# Antibody design against phosphoribosyl-AMP cyclohydrolase

The target is phosphoribosyl-AMP cyclohydrolase from Pseudomonadota, an enzyme of histidine biosynthesis.

Target sequence: MSNTHPQDWLELVHWNEQGLVNVIAQDAASGRILMVAWMNREALELTADTHVAHYWSRSRNRLWQKGEESGHRQTVRDIRLDCDGDAVLLTVEQTGGVACHTGRESCFYRRLEKGGWHVVEPVLKNPADVYGHPTKAS

Starting antibody Fv: VH: QITLKESGPTLVKPTQTLTLTCTFSGFSLATTKGEYSWIRQPPGKALEWLASIFWDDVKDYNPSLKSRLTVTKDTSKNQVVLTMTNMDPVDTATYYCARVGLTYFDYWGQGTLVTVSS VL: DIQMTQSPSSLSTSVGDRVTITCRASQDVGTALAWYQQKPGKAPKLLIYDASTLESGVASRFSGSGSGTDFTFTISSLQPEDVATYFCQQGFLTPFTFGQGTKLEIK

Predicted complex (target, then binder):
């Protein structure tokens, strides 16, 4: 633990050409997959150091602490790297029970059925009550 | 060297509010992104986690006690403060502050015994 | 809440003996399990985290194993200074919860 150089563990991660790795957030209590996002090195370091999920926004080209606007943060209880090193799994306690900007528990709320993708998850909290009025990504 | 020290009253009457302070040495709460907890241990019983506070003032409370607990941080004094309202004799315990690793507590204060009695 | 049940509640054995303490969680906690030593009037001391990782500065005679719901703590050769209460703690979900403890004594 104390003899591990920070750069050594980050070098096991297979960063893509943009310096990013995919990350999956899983709910600790239910095991449910909540969302998929991206991390750069700083996001992963901050997540490990603070135990709060940090992501990289490709559309805004910036670091993003999950829940920084809504208060619906993700407290990290486990961090794992997949066998190829190209995906990170976060096991989190999701504040507010709502991980998705649509007000749903999970961003995976559509199911493939004959005839297309159907919404199968309820809105639990009105996005306007949590985030105010939605803003466009820049 | 990181050290934590609890301070506050050792005797509280029923219904009164308990305020305990944890003072940190060996690092700065203002510049360190950490998580800190209050934990209590009634005499002869298991430890009970009460609350945590993060570096950015986010708080998490034991649901069974949430209505009675407030945790705050004063970075200018390098302190974390627990307030517990409506104390009862069953709340008699040694109260500890601790630093949270990812899923464990790696540094503990020495603890302070709080007795609730009329 | 995740309940942590330890066995045995007390144990008396001889210096040099192997000591084994078990901890069972009421639901899967992965490897988010820690072991602590507590001597009378003192704060707990972290010995093992992540089920099997030895904390820095802790003697190598201490070890831990397990995942999911069943965990084991072992002292390979009991020393006089190991007289204490030992307990487990899950850190998978808040509220974090602790085992009731195992009091270890030397005959």
């Amino acid at each position: 633990m104390s003899n591990t150089h920070p750069q050594d563990w980050l070098e096991l991660v297979h960063w893509n050409e943009q310096g990013l790795v995919n990350v999956i957030a899983q709910d600790a209590a239910s095991g449910r997959i909540l969302m998929v996002a991206w991390m750069n090195r700083e996001a992963l370091e901050l997540t490990a150091d603070t135990h709060v999920a940090h992501y990289w926004s490709r559309s805004r080209n910036r670091l993003w602490q999950k829940g920084e606007e809504s208060g619906h943060r993700q407290t990290v209880r486990d961090i794992r790297l997949d066998c190829d090193g190209d995906a990170v799994l976060l096991t989190v306690e999701q504040t507010g029970g709502v991980a998705c900007h649509t007000g749903r528990e999970s961003c995976f709320y559509r199911r493939l059925e004959k005839g297309g993708w159907h919404v199968v998850e309820p809105v639990l909290k009105n996005p306007a009550d949590v985030y105010g009025h939605p803003t466009k990504a820049s | 060297q990181i050290t934590l020290k609890e301070s506050g009253p050792t005797l509280v009457k029923p219904t009164q509010t308990l305020t305990l302070t944890c003072t940190f040495s060996g690092f700065s709460l203002a510049t360190t992104k950490g998580e800190y907890s209050w934990i209590r241990q009634p005499p002869g019983k298991a430890l009970e986690w009460l609350a945590s506070i993060f570096w950015d003032d986010v708080k998490d409370y034991n649901p069974s006690l949430k209505s009675r607990l407030t945790v705050t941080k004063d970075t200018s004094k390098n302190q974390v403060v627990l307030t517990m309202t409506n104390m009862d004799p069953v709340d008699t315990a040694t109260y500890y502050c601790a630093r949270v690793g990812l899923t464990y507590f790696d540094y503990w204060g020495q603890g302070t015994l709080v007795t609730v009695s009329s | 809440d995740i309940q942590m049940t330890q066995s045995p509640s007390s144990l008396s054995t001889s210096v040099g003996d192997r000591v084994t303490i078990t901890c069972r969680a009421s639901q899967d906690v992965g490897t988010a399990l820690a072991w602590y030593q507590q001597k009378p009037g003192k704060a707990p001391k972290l010995l093992i985290y992540d089920a099997s990782t030895l904390e820095s500065g802790v003697a190598s005679r201490f070890s831990g194993s397990g995942s999911g719901t069943d965990f084991t703590f072992t002292i390979s050769s009991l020393q006089p200074e190991d007289v204490a209460t030992y307990f487990c703690q899950q850190g998978f979900l808040t509220p974090f919860t602790f085992g009731q403890g195992t009091k270890l004594e030397i005959k």

The site on the target spans strands (H54, Q65, T75 to D78, R80, T91 and E93), loops (A28, A29, H51, V52 and R73) and a helical stretch (L46, D49 and T50). Antibody residues are marked heavy or light, and all others belong to the target. Numbering runs sequentially along each chain rather than following an antibody scheme. All structures and changes in binding here are computed, not measured.

## Round 1: heavy G101Y

With heavy G101Y in CDR-H3, the antibody is predicted to bind more weakly than the starting design. The mutation puts a large ring on a flexible glycine position and may restrict the loop. Neither design can be placed reliably on the target, however, so contacts cannot explain the result. The starting design remains the incumbent, the best so far.

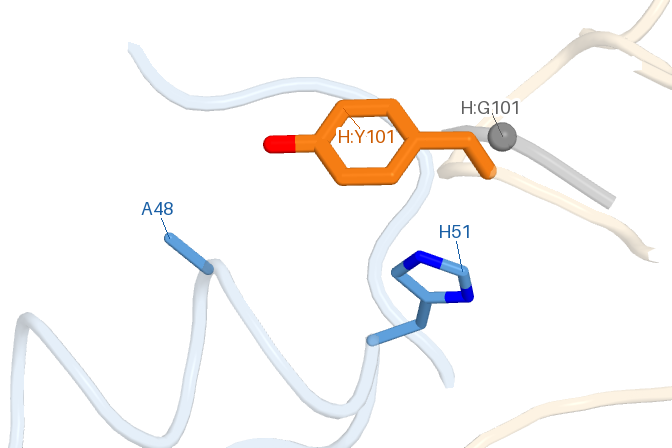
Heavy G101Y is shown with target A48 and H51, with the old side chain gray, the new one orange and target residues blue. In every panel, a dashed line is a polar contact in that particular model; the text follows the consensus of the predictions, so the two can differ.

## Round 2: light F92L

Light F92L, in CDR-L3, is expected to enhance affinity greatly. The antibody now takes up a defined position on the target, with light L92 resting against A28. Leucine keeps the position hydrophobic with less bulk, and may fit beside this target loop better than a rigid ring, though there are no reliable earlier contacts to compare. The mutation is carried forward.

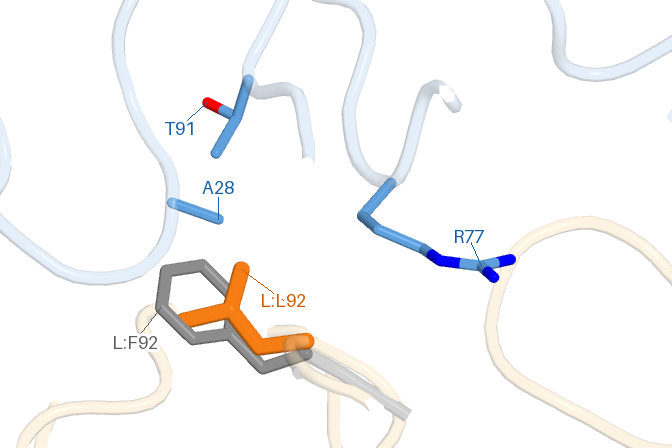
Light F92L is shown with target A28, R77 and T91.

## Round 3: heavy F54E and heavy V58Y

Heavy F54E and heavy V58Y change CDR-H2 together, and predicted affinity is far lower. In the incumbent, heavy F54 lies against V52, R73 and T75, while heavy V58 also meets R73. The variant has no dependable binding mode. Glutamate probably replaces the ring's packing poorly, even with an arginine nearby, and tyrosine may crowd R73, but their effects cannot be separated. Both are dropped.

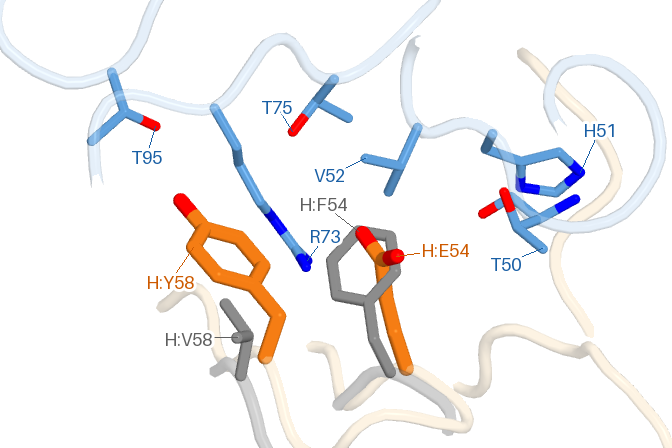
Heavy F54E and heavy V58Y are laid onto the incumbent's pose, with target T50, H51, V52, R73, T75 and T95.

## Round 4: light Q27R and light L92E

The variant with light Q27R in CDR-L1 and light L92E in CDR-L3 is expected to be a much weaker binder. Beforehand, light Q27 only grazes A29 and light L92 sits against A28. Afterward, the antibody's placement is uncertain. A carboxylate facing an alanine methyl group is a plausible cause, although the new arginine may contribute. The incumbent stays.

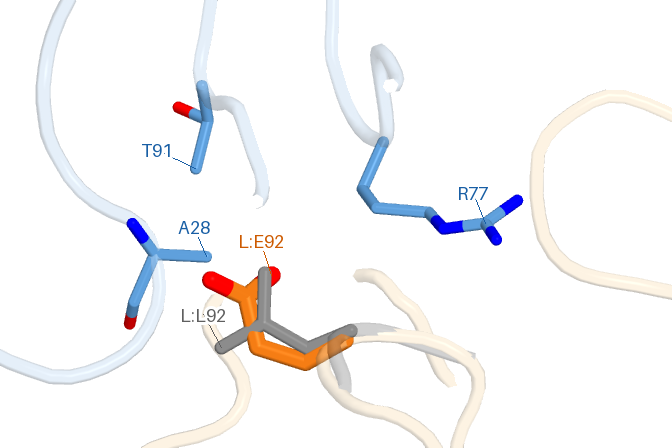
Light L92E is laid onto the incumbent's pose, with target A28, R77 and T91.

## Round 5: heavy L102W

Heavy L102W, in CDR-H3, is expected to reduce affinity. The leucine contacts H51, V76 and R77 and makes a backbone hydrogen bond to R77. Tryptophan keeps H51 and V76 and reaches A48 and I79, but gives up R77. Elsewhere, heavy E35 loses its hydrogen bond to H51 and heavy F54 loses contact with V52. The larger ring seems to gain its new contacts by disturbing more useful ones, and leucine stays.

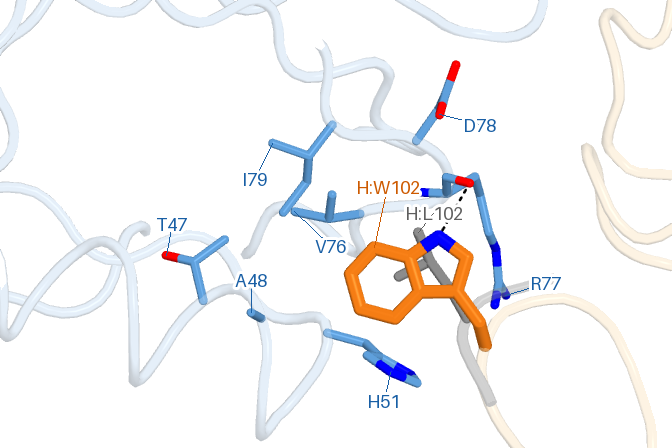
Heavy L102W is shown with target T47, A48, H51, V76, R77, D78 and I79.

## Round 6: light L93D

With light L93D in CDR-L3, the antibody is predicted to bind far more weakly. Light L93 nestles against A28, A29 and E93, whereas the aspartate variant has no clear position on the target. Aspartate offers the alanines little nonpolar surface and would bring negative charge near E93, both likely penalties. The mutation is discarded.

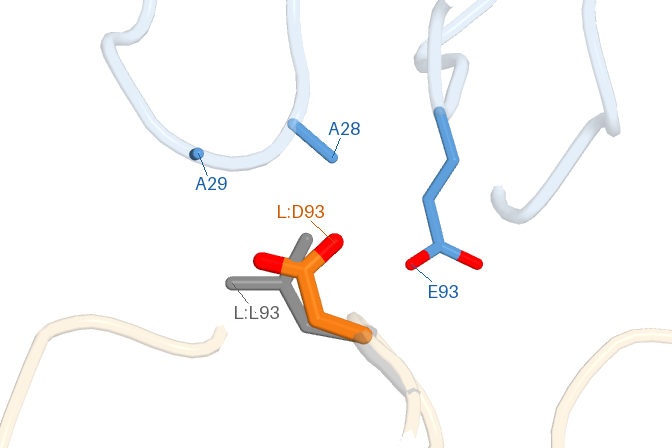
Light L93D is laid onto the incumbent's pose, with target A28, A29 and E93.

## Round 7: light T31S

Light T31S, in CDR-L1, leaves predicted affinity about the same. Threonine hydrogen-bonds to R80, while serine only brushes it despite keeping a hydroxyl group. This suggests that the bond contributes little overall. The incumbent keeps threonine.

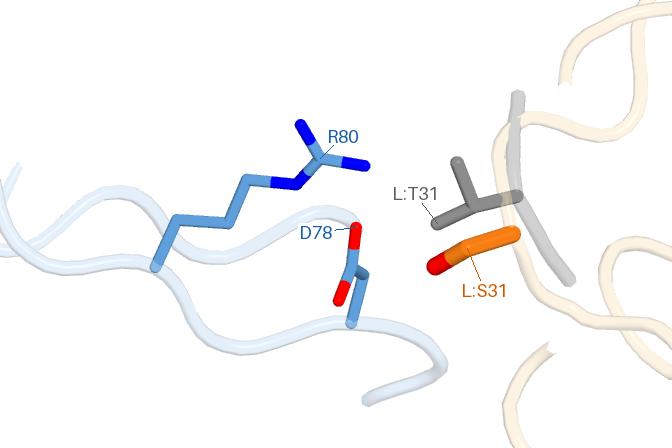
Light T31S is shown with target D78 and R80.

## Round 8: heavy W55Y

The antibody carrying heavy W55Y in CDR-H2 is predicted to bind more tightly. Tryptophan lies against T50 and V52. Tyrosine keeps T50, lets go of V52 and adds a hydrogen bond to Q65. A smaller ring with a hydroxyl at its tip appears to suit this partly polar patch, especially as heavy F54 still covers V52. The mutation joins light F92L in the incumbent.

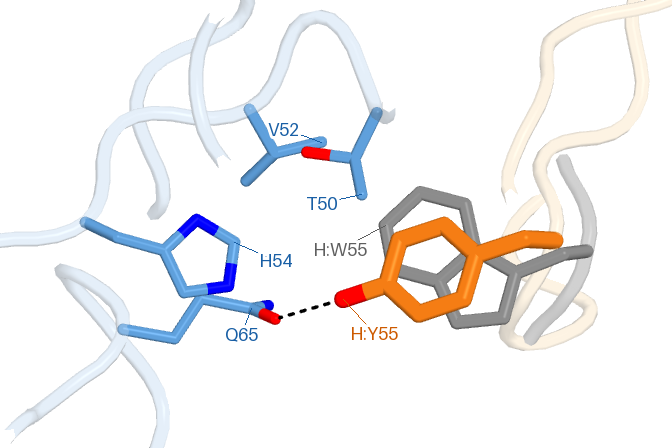
Heavy W55Y is shown with target T50, V52, H54 and Q65.

## Round 9: heavy F54L and heavy R99S

Pairing heavy F54L in CDR-H2 with heavy R99S in CDR-H3 is expected to reduce affinity sharply. The incumbent's heavy F54 spans V52, R73 and T75, heavy R99 has no consistent target contact, and the variant cannot be placed with confidence. Leucine may not cover the same surface as the ring, or the arginine may support the shape of its own loop. Neither explanation is isolated, and neither mutation is kept.

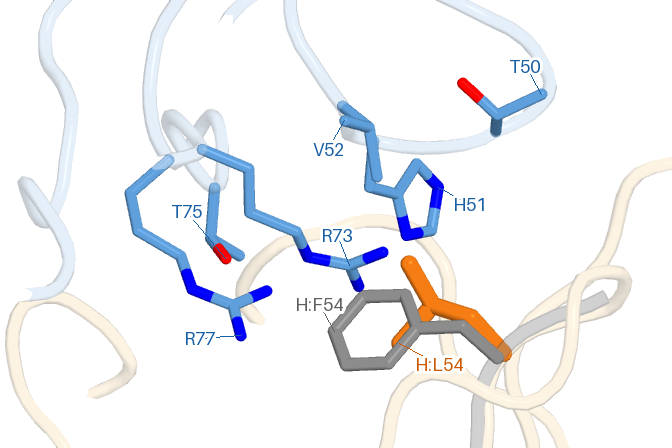
Heavy F54L is laid onto the incumbent's pose, with target T50, H51, V52, R73, T75 and R77.

## Round 10: light T94I and light F96W

With light T94I and light F96W, both in CDR-L3, predicted affinity is lower. Light T94 hydrogen-bonds to E93 through both backbone and side chain, and isoleucine retains only the backbone bond. Light W96 meets R77 as the phenylalanine does. An unfavorable approach between heavy D60 and E93 also disappears, evidently without making up the difference. The missing hydroxyl is the most visible cost, but the larger ring could also matter. The incumbent is unchanged.

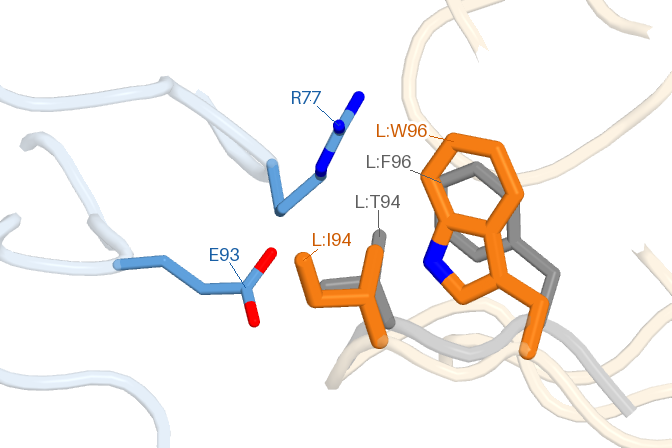
Light T94I and light F96W are shown with target R77 and E93.

## Round 11: light L93F

The light L93F variant is expected to be a weaker binder. Phenylalanine contacts A28, A29 and E93 just as leucine does, so the contacts alone do not explain the loss. A flat ring may fit this spot less well than a branched aliphatic chain. Leucine is retained.

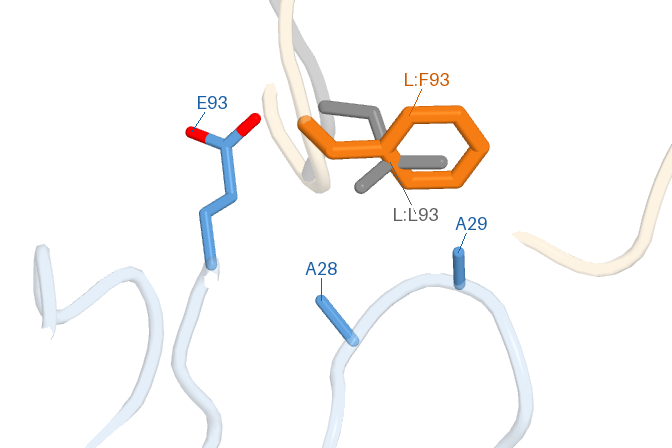
Light L93F is shown with target A28, A29 and E93.

## Round 12: heavy K59Q and light G30Q

Together, heavy K59Q in CDR-H2 and light G30Q in CDR-L1 are expected to enhance affinity. Heavy position 59 makes no lasting target contact with either side chain. Light G30 makes none either, but light Q30 just reaches A28, D78 and T91. These faint contacts may help, as might removing a positive charge from a loop that faces R73, so neither mutation can take the credit alone. Both enter the incumbent.

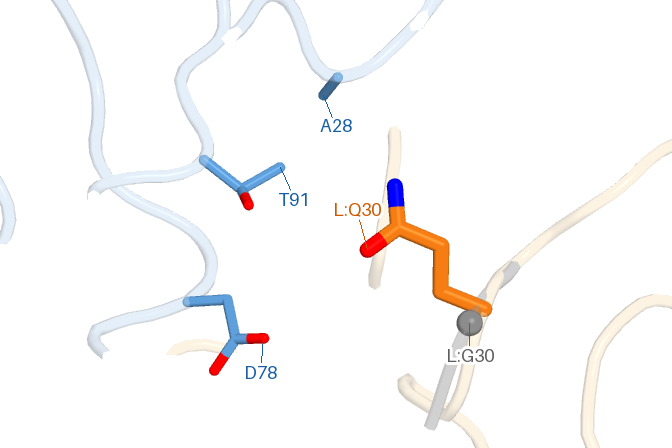
Light G30Q is shown with target A28, D78 and T91.

## Round 13: light Q30G and light L93F

Combining the reversion light Q30G with light L93F gives an antibody that is predicted to bind more weakly. Glycine gives up the glancing contacts with A28, D78 and T91, while phenylalanine keeps the leucine's partners, A28, A29 and E93. Light L93F is unfavorable by itself in round 11, so this result does not establish the value of light Q30. The incumbent stands.

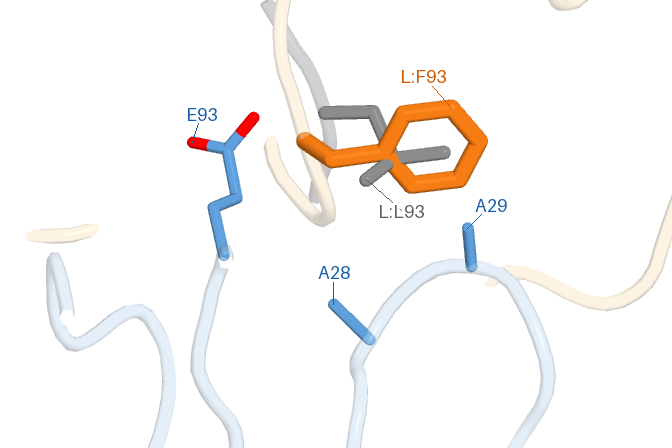
Light L93F is shown beside target A28, A29 and E93.

## Round 14: heavy L102N and light L93K

With heavy L102N and light L93K, predicted affinity is much lower. In the incumbent, heavy L102 sits against H51 and V76 with a backbone hydrogen bond to R77, and light L93 covers A28, A29 and E93. The variant has no well-defined interface. Making both leucines polar probably costs more packing than any attraction between lysine and E93 could repay, though each mutation's share is unknown. Both are dropped.

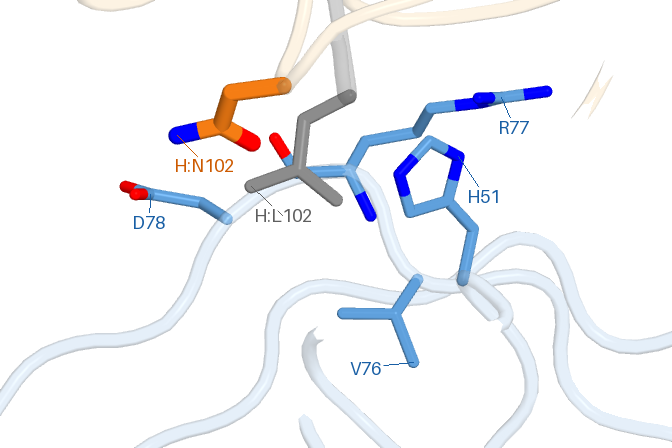
Heavy L102N is laid onto the incumbent's pose, with target H51, V76, R77 and D78.

## Round 15: heavy E35M

Heavy E35M, in CDR-H1, is expected to leave affinity essentially unchanged. Glutamate lies against H51, hydrogen-bonds to it and forms a salt bridge with R77. Methionine keeps only the packing with H51. Light L92 gains a backbone hydrogen bond to R77 as heavy L102 loses its own, and light T31 loses its bond to R80. The new bond, together with no longer having to strip water from a carboxylate, may offset the losses. The incumbent keeps glutamate.

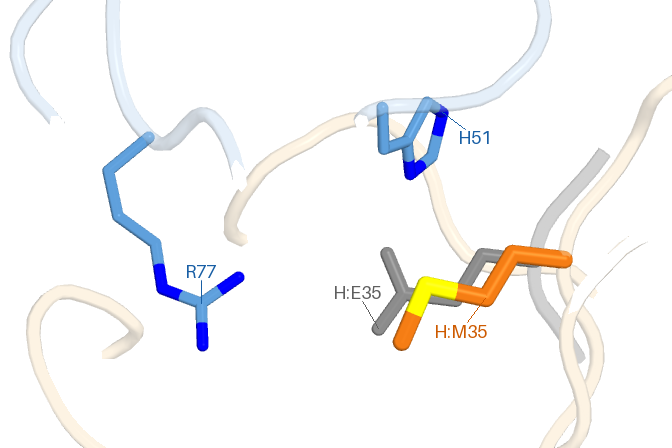
Heavy E35M is shown with target H51 and R77.

## The resulting design

The best design is the one from round 12, carrying heavy W55Y, heavy K59Q, light G30Q and light F92L. It is predicted to bind far more tightly than the starting antibody, with moderate confidence in the modelled interface.

Final sequence: VH: QITLKESGPTLVKPTQTLTLTCTFSGFSLATTKGEYSWIRQPPGKALEWLASIFYDDVQDYNPSLKSRLTVTKDTSKNQVVLTMTNMDPVDTATYYCARVGLTYFDYWGQGTLVTVSS VL: DIQMTQSPSSLSTSVGDRVTITCRASQDVQTALAWYQQKPGKAPKLLIYDASTLESGVASRFSGSGSGTDFTFTISSLQPEDVATYFCQQGLLTPFTFGQGTKLEIK

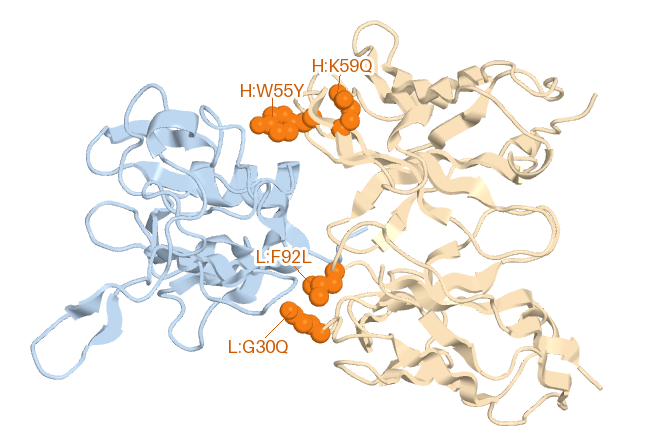
The whole final complex shows the target in pale blue and the antibody in pale orange, with side chains that differ from the start as orange spheres.

## What this target wants from a binder

The predictions favor medium-sized aliphatic side chains at light 92, against A28, at light 93, against A28, A29 and E93, and at heavy 102, against H51 and V76. At each position, leucine outperforms the aromatic residue compared with it. In CDR-H2 they favor tyrosine at heavy 55, which lies against T50 and hydrogen-bonds to H54 and Q65 in the final model. They also support keeping the ring of heavy F54 over V52 and T75 and the hydroxyl of light T94 beside E93, although that evidence comes only from paired mutations.

Around these positions, heavy K33 meets L46 and T50, heavy D56 forms a salt bridge with R73, and heavy T103 and light F96 contact R77, but none is tested alone. Light 31 accepts serine and heavy 35 accepts methionine with little predicted change, so not every polar bond appears essential.

The predictions argue against extra bulk at the three leucines and most clearly against aspartate at light 93. Every variant that puts a charged or polar residue in place of one of these leucines, alone or alongside another mutation, is predicted to bind far more weakly.